# Side-chain replacements in an antibody Fv directed at the toxin CcdB

Target, CcdB from Alphaproteobacteria: MKRFEVWKLATGDQPEQLVLVLQSERIDQIRTIVVAPLRPSTANLVIEKLTPQLSVQGTAYVALIPLMSAVDRRELIEKVDHAGQFDYEIMAALDRLFTGL

Starting Fv, numbered sequentially along each chain: VH: DVQLQESGPSLVKPSQTLSLTCSVTGDSIDDGYWSWIRKFPGNRLEYMGYVSYDGTTNYNPSLKSRISITRDTSKNQYYLDLNSVTTEDTATYYCANGSLRYWGQGTLVTVSA VL: DIVLTQSPATLSVTPGNSVSLSCRASQSIVKFLHWYQQKSHESPRLLIKAADSLMSGIPSRFSGSGSGTDFTLSINSVETEDFGMYFCQQSLSYPYTFGGGTKLEIK

Backbone model:
């Protein structure tokens, strides 16, 4: 699992949720991995500079960076795409979340 | 601080393979996406394709049978091969990262007999 | 492929005046539209990301707006260093595509 890959997350009983991997693959000594939920793009989910928009297989999504969480790596069941071309927007959101700048 | 630099021949004969190298410093090509773009005379830009951190490629369909993008992670370089060139392939060739934020200086390649 | 149509092809302006450059997409690209400046003998420089996000180090006289299919790059009080080519680029789907460019030149 590499940083900025998009994966389906096992939710137990309901439709696969897409998540964005935020953790560097160089940090693999722990059982968990930090991810952010992806949701279909709507104006109601957009918070300026904290919820970047990504294209996943040609469909627009919003990355809910403030709602990031650690999940067990085994809960990531299928790689769907990668969002590495949006690295600037994702890193800017992380910087703002943690520094306020 | 990511820097990219193109290198290769400036003149290629028709029907030959155009081969270019992009040298990357300030980041590892084991991470992210690495693109080739060209600019034709007349200022038309064309996205040619990418190679990703895991070796996955995506090529512009207009080039798919002629283009190959490869990498050498030990040298932190990635490469463009464009087969069977014609004078229509005369352009300035750029390497760039996946978000097209960082670009090389560009290298003019002329295809002429 | 998503076609981006830029207009006008050439825009002549006296320094100090303001201008707007247009980019229209053949289908909705949401806000996956980026603006570049390219001066003679230089590489493209990213000015605006995601339709309206000004890149670090770009002067505040540049701004972007729009979503869907119609996008605008605005330059308030054009300076002599602003003359050159301007391109829009979409990142909704591969292959990425560029507009045909607008040449901004001194009047």
């Amino acid at each position: 699992m590499k940083r900025f890959e998009v994966w389906k997350l096992a939710t137990g009983d309901q439709p696969e949720q897409l998540v964005l991997v935020l953790q560097s693959e160089r940090i693999d000594q722990i059982r968990t991995i930090v991810v952010a939920p992806l949701r279909p793009s709507t104006a109601n989910l957009v918070i300026e500079k904290l919820t970047p928009q990504l294209s996943v297989q040609g469909t627009a999504y919003v990355a809910l960076i403030p709602l990031m969480s650690a999940v067990d790596r085994r809960e990531l069941i299928e790689k769907v795409d990668h969002a590495g071309q949006f690295d600037y927007e994702i890193m800017a959101a992380l910087d703002r979340l943690f520094t306020g700048l | 601080d990511v820097q990219l630099q193109e290198s290769g021949p400036s003149l290629v004969k028709p029907s030959q393979t155009l081969s270019l190298t992009c040298s990357v410093t300030g980041d590892s090509i084991d991470d992210g996406y690495w693109s080739w773009i060209r600019k034709f005379p007349g200022n038309r830009l064309e996205y040619m394709g990418y190679v990703s951190y895991d070796g996955t490629t995506n090529y512009n369909p207009s080039l798919k049978s002629r283009i190959s993008i490869t990498r050498d992670t030990s040298k932190n370089q990635y490469y463009l091969d464009l087969n069977s060139v014609t004078t229509e392939d005369t352009a300035t060739y750029y390497c760039a990262n996946g978000s097209l934020r960082y670009w090389g200086q560009g290298t003019l390649v002329t295809v002429s007999a | 492929d998503i076609v981006l149509t830029q207009s006008p092809a050439t825009l002549s302006v006296t320094p100090g005046n303001s201008v707007s450059l247009s980019c229209r997409a053949s289908q909705s690209i949401v806000k996956f539209l980026h603006w570049y400046q390219q001066k003679s003998h230089e590489s493209p420089r990213l000015l605006i990301k995601a339709a309206d996000s000004l890149m670090s180090g770009i002067p505040s006289r540049f701004s972007g707006s729009g979503s869907g299919t119609d996008f605008t790059l605005s330059i308030n009080s054009v300076e002599t260093e602003d003359f050159g080519m301007y391109f829009c680029q979409q990142s909704l789907s591969y292959p990425y595509t560029f507009g045909g460019g607008t040449k901004l030149e001194i009047k």

All structures are computed, and changes in binding reflect how a model rates each variant's interface, not measurements.

## Aromatic positions in CDR-H2 and CDR-L1

Taken alone, the heavy-chain (H:) variant H:Y53M may well bind far less tightly than the starting Fv, which remains the working design. In CDR-H2, H:Tyr53 rests against Lys2 and Glu5 of the target (whose residues carry no prefix) and hydrogen-bonds to Glu5 and Lys79. Methionine has neither ring nor hydroxyl, which probably explains why no reliable complex emerges.

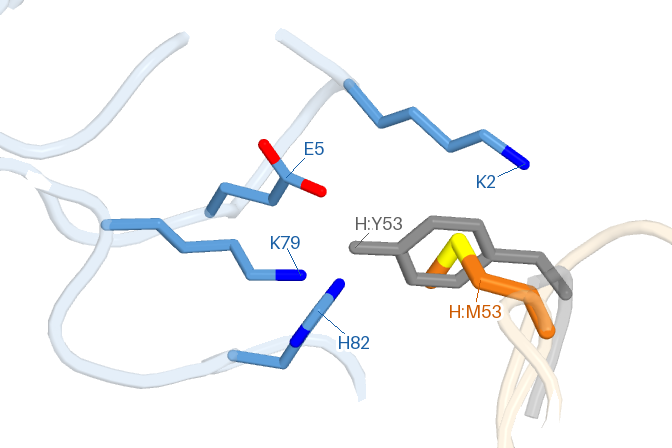
H:Y53M near Lys2, Glu5, Lys79 and His82, with the old side chain gray, the new one orange and target residues blue. Throughout, dashed lines are the polar contacts of just the one model drawn; the discussion ignores those that don't recur across predictions.

The light-chain (L:) replacement L:F32I gives tighter predicted binding and enters the working design. In CDR-L1, phenylalanine covers Gln53, Leu54, Ser55, Ala60 and Phe86, whereas isoleucine keeps only Leu54, Ser55 and Phe86. The smaller side chain may let the light chain settle closer: L:Val30 now meets Ala60, L:Ala50 meets Glu89, and L:Ser56 forms a backbone hydrogen bond with Tyr88.

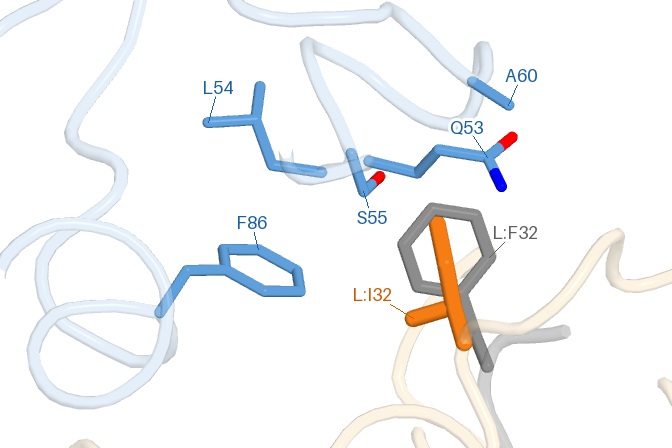
L:F32I with Gln53, Leu54, Ser55, Ala60 and Phe86.

## CDR-H1 and CDR-L3

Predicted binding after H:D31S remains comparable, and the working design is unchanged. H:Asp31 in CDR-H1 lies near the like-charged Glu25, which serine only grazes. Removing the charge brings no evident gain, and L:Ala50 loses contact with Glu89.

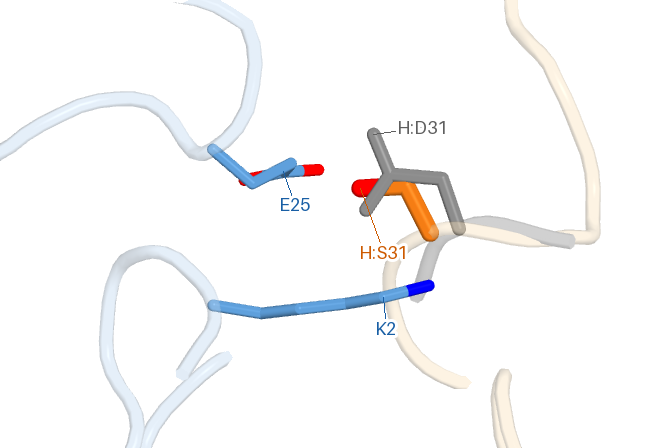
H:D31S with Lys2 and Glu25.

With L:S91A, modelled binding holds steady, so serine stays. L:Ser91 in CDR-L3 hydrogen-bonds to Gln85, while alanine merely brushes Ser55, Gln85 and Phe86. The hydroxyl appears dispensable, perhaps because water can replace it as a partner.

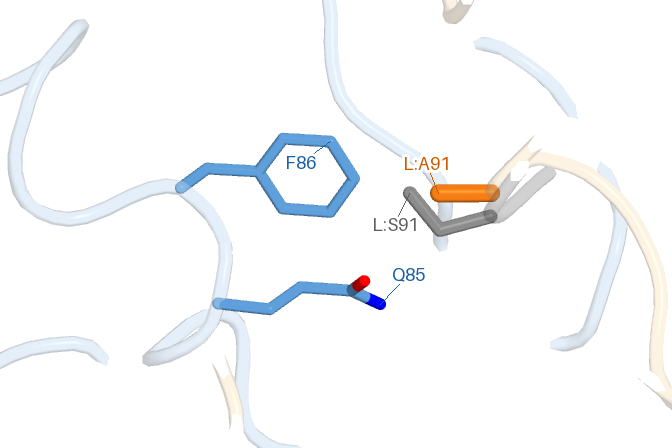
L:S91A with Gln85 and Phe86.

Computed binding strength for H:D31E seems level with the working design, and it is not adopted. The longer acid reaches Arg26 to form a salt bridge but remains near Glu25. Elsewhere, H:Tyr33 and H:Tyr50 gain hydrogen bonds to His82 and H:Tyr33 meets Gly84, while H:Tyr53 leaves His82 and L:Ala50 leaves Glu89. These changes may cancel.

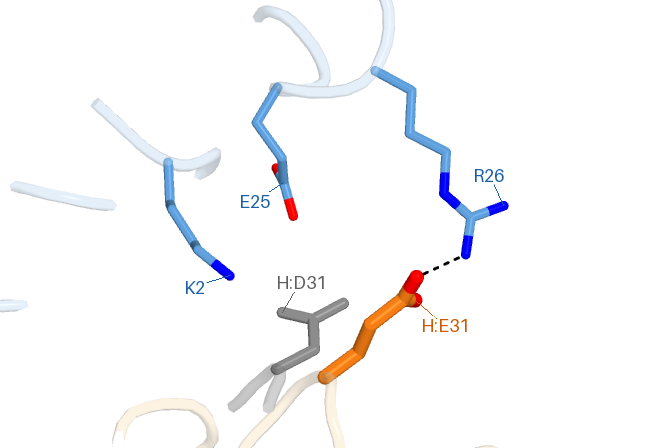
H:D31E with Lys2, Glu25 and Arg26.

The pair H:D31W and H:Y33F seems to diminish predicted affinity and is set aside. Tryptophan removes the charge near Glu25 but makes only glancing contact with Arg3, and phenylalanine lies against His82 as tyrosine does. A large hydrophobic ring may suit this charged edge poorly, or the lost hydroxyl may matter; the effects cannot be separated.

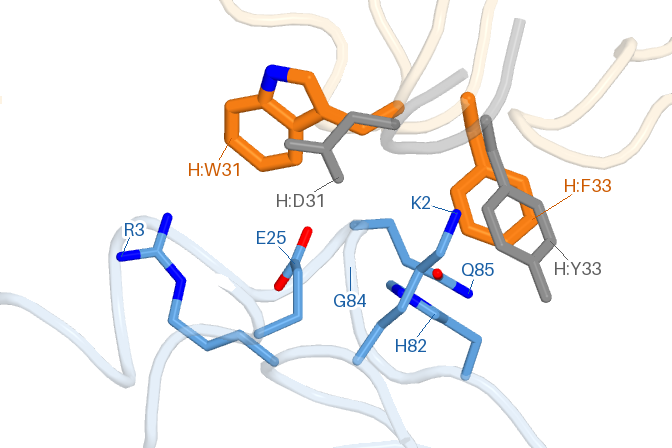
H:D31W and H:Y33F with Lys2, Arg3, Glu25, His82, Gly84 and Gln85.

On its own, L:Y96L may well bind more tightly than the working design in the model, and it is carried forward. L:Tyr96 in CDR-L3 hydrogen-bonds to Gln85, which leucine scarcely reaches. L:Lys49 gains packing against Tyr88 and L:Ser91 against Phe86, although L:Leu92 loses its packing on Ser55. Removing the ring plausibly allows a fit worth more than the hydrogen bond.

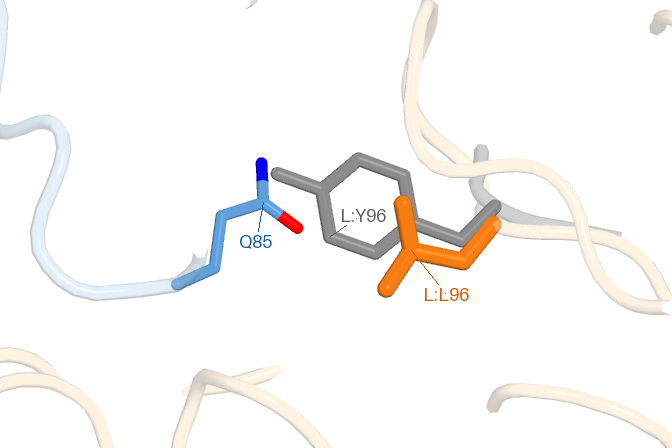
L:Y96L with Gln85.

Revisited in this background, H:D31S is predicted to bind just like the working design, which keeps aspartate. H:Asp31 now forms a salt bridge with Lys2 while still lying near Glu25. Serine, only skimming Glu25, gives up attraction and repulsion together, which may explain the even result.

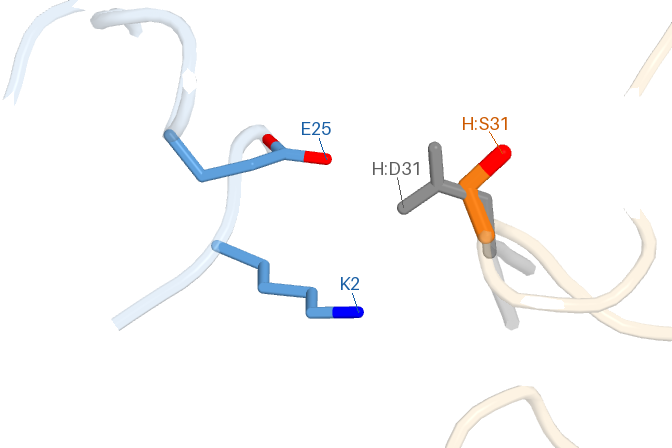
H:D31S with Lys2 and Glu25, in the design carrying L:Leu96.

Predicted binding after L:L92H with L:Y94T deteriorates sharply, and neither is kept. In the working design, L:Leu92 of CDR-L3 lies across Gly58, Thr59 and Ala60 and makes a backbone hydrogen bond with Ser55, while L:Tyr94 has only marginal contact with Gln85. The variant has no dependable modelled placement. The leucine's broader contact makes its loss the likelier cause, but the pair cannot establish this.

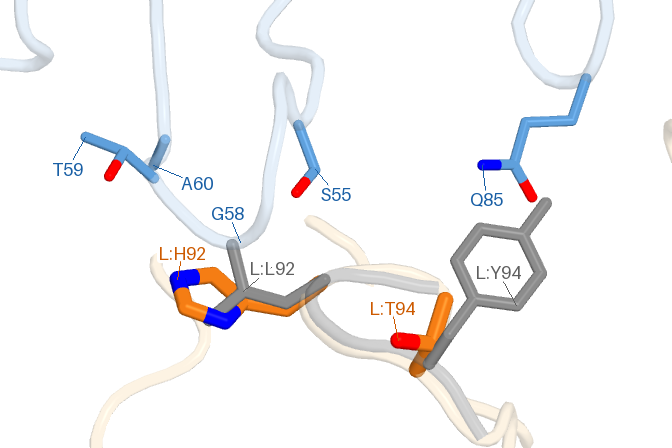
L:L92H and L:Y94T with Ser55, Gly58, Thr59, Ala60 and Gln85.

With L:L92N alone, computed binding weakens greatly, so leucine is retained. Again the model settles on no convincing complex. Asparagine is close to leucine in size and could make the same backbone bond, so the patch from Gly58 to Ala60 probably requires a nonpolar partner.

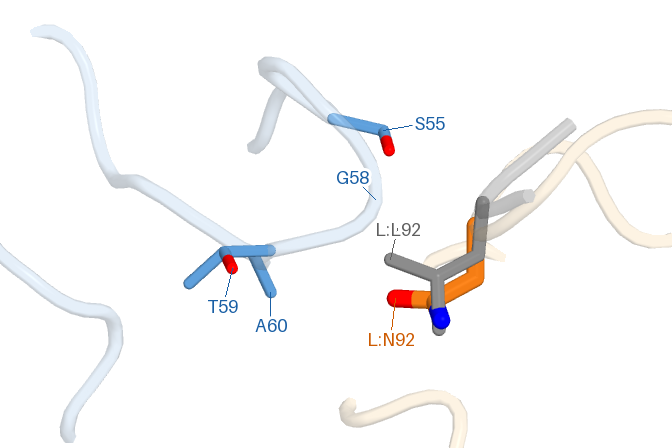
L:L92N with Ser55, Gly58, Thr59 and Ala60.

## The loops facing His82, Gln85 and Phe86

Modelled binding strength for H:G32P with L:I32L seems level with the working design, and the pair is not adopted. Proline in CDR-H1 presses against His82, which glycine hardly contacts. Leucine keeps isoleucine's partners, Leu54, Ser55 and Phe86, and adds Gln53. Meanwhile L:Ser91 loses its hydrogen bond to Gln85, and H:Asp31 trades proximity to Glu25 for proximity to another acid, Asp87. The replacements may each be neutral or may offset one another.

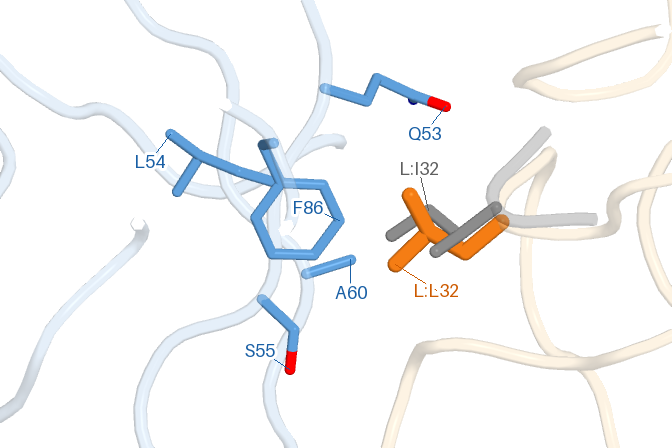
L:I32L with Gln53, Leu54, Ser55, Ala60 and Phe86.

Together, H:Y33A and H:G98D seem to enhance predicted affinity, and both join the working design. Alanine in CDR-H1 gives up the tyrosine's packing on His82 and has no consistent target contact. In CDR-H3, aspartate sits against Gln85, which glycine only brushes. The new contact may help, as may the space vacated by the ring, but neither replacement can be credited separately.

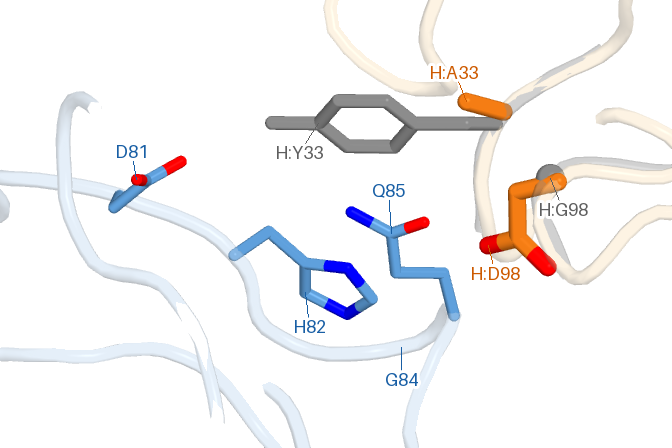
H:Y33A and H:G98D with Asp81, His82, Gly84 and Gln85.

## CDR-L2, CDR-L1 and CDR-H2

Taken alone, L:A50V may well bind less tightly than the working design in the model, and alanine stays. Valine in CDR-L2 packs against Glu89, which alanine now only skims. However, L:Val30 loses Gln53, L:Lys49 loses Tyr88 and L:Ser91 loses Phe86, suggesting that the added bulk props the light chain away from the target.

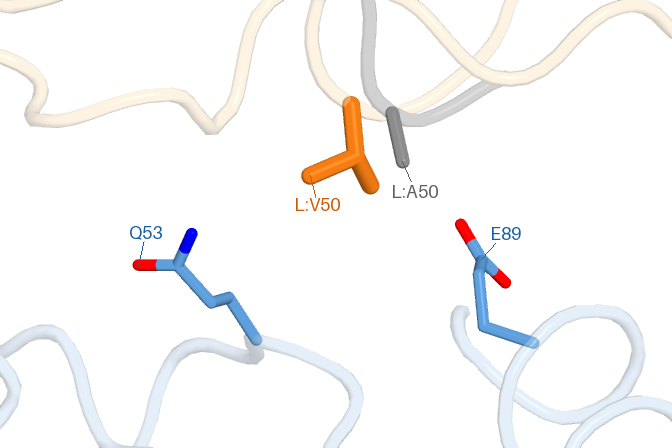
L:A50V with Gln53 and Glu89.

L:I32E is predicted to bind much more loosely and is discarded. No credible complex is obtained. Glutamate would put a charge where isoleucine meets Leu54, Ser55 and Phe86, probably shedding its water without gaining a countercharge. The tolerance of phenylalanine and leucine here also points to a hydrophobic site.

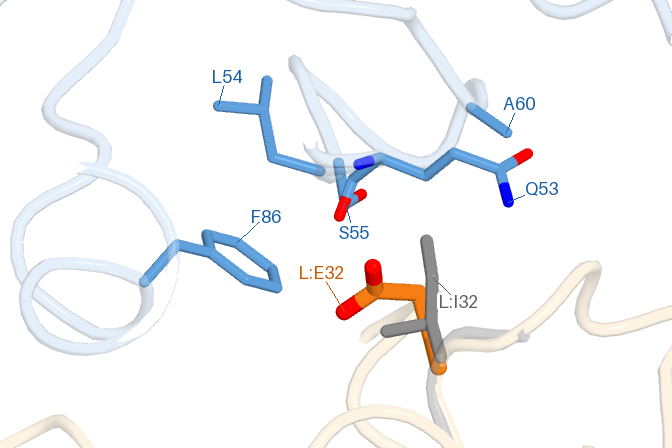
L:I32E, overlaid on the working design's pose, with Gln53, Leu54, Ser55, Ala60 and Phe86.

Computed binding after L:V30I deteriorates, so valine is kept. L:Val30 in CDR-L1 contacts Gln53 and Ala60, and isoleucine retains only Ala60. L:Ile32 also loses its packing on Ser55, and L:Leu92 on Thr59. Even an extra methylene apparently disturbs this closely fitted cluster.

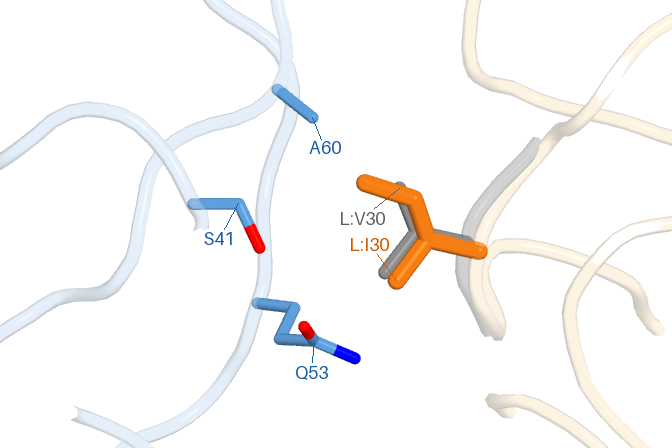
L:V30I with Ser41, Gln53 and Ala60.

With H:Y53W, predicted binding weakens severely, and tyrosine remains. Tryptophan preserves the packing against Lys2, Glu5 and His82 and a hydrogen bond to Glu5, but it only leans on Lys79, without hydrogen-bonding to it. A tyrosine hydroxyl can both donate to an acid and accept from an amine, whereas the indole NH only donates. Together with the methionine result, this suggests that the bridging hydroxyl matters, although tryptophan's bulk may also contribute.

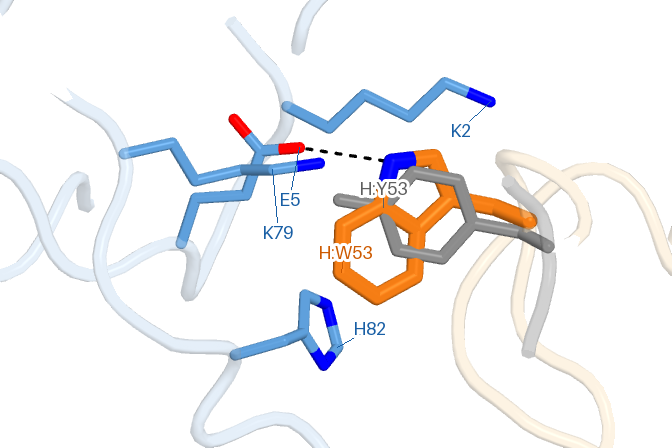
H:Y53W with Lys2, Glu5, Lys79 and His82.

Predicted binding strength for L:L54A seems level with the working design, which is left as it is. Both leucine and alanine at this CDR-L2 position lie at the fringe of Tyr88, so the side chain probably contributes little. L:Val30 loses contact with Gln53 without apparent cost.

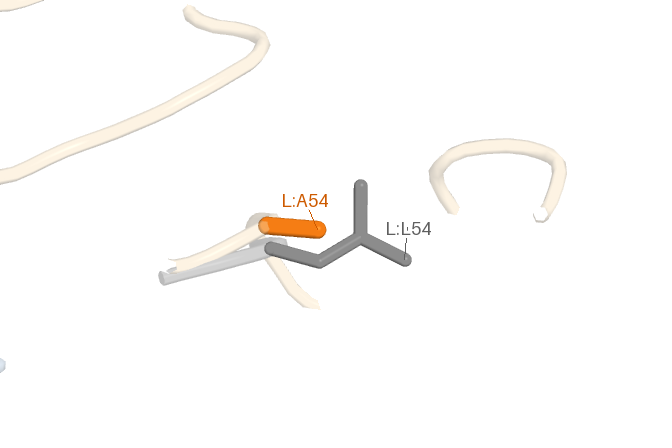
The CDR-L2 replacement L:L54A, with no target residue near enough to be drawn.

## The interface as a whole

The best design carries L:F32I, L:Y96L, H:Y33A and H:G98D. It has a confidently modelled interface and is predicted to bind far better than the starting Fv.

Its sequence is: VH: DVQLQESGPSLVKPSQTLSLTCSVTGDSIDDGAWSWIRKFPGNRLEYMGYVSYDGTTNYNPSLKSRISITRDTSKNQYYLDLNSVTTEDTATYYCANDSLRYWGQGTLVTVSA VL: DIVLTQSPATLSVTPGNSVSLSCRASQSIVKILHWYQQKSHESPRLLIKAADSLMSGIPSRFSGSGSGTDFTLSINSVETEDFGMYFCQQSLSYPLTFGGGTKLEIK

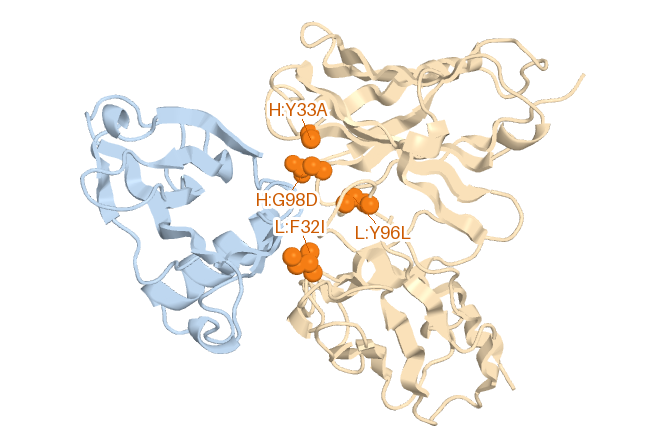
The final complex, with the target pale blue, the binder pale orange and side chains differing from the start as orange spheres.

On the heavy chain, the predictions favor tyrosine at H:53, bridging Glu5 and Lys79, over methionine or tryptophan. Around it, H:Asp54 pairs with Lys79 and H:Asp30 makes a backbone hydrogen bond with Lys2, though neither is varied. H:31 accepts aspartate, glutamate or serine. Alanine at H:33 and aspartate at H:98, facing Gln85, are favored as a pair.

On the light chain, the predictions favor closely fitted aliphatic side chains: valine at L:30 against Gln53 and Ala60, isoleucine or possibly leucine at L:32 against Leu54 and Phe86, and leucine at L:92 over Gly58 to Ala60. Leucine is also preferred to tyrosine at L:96, and the hydrogen bonds from L:91 and L:96 to Gln85 each appear expendable. The helix bearing Tyr88 and Glu89 is met by L:Lys49, L:Met55, L:Ser56 and H:Arg101, all untested. The predictions argue against a negative charge at L:32, a polar side chain at L:92, and added bulk at L:30 or L:50.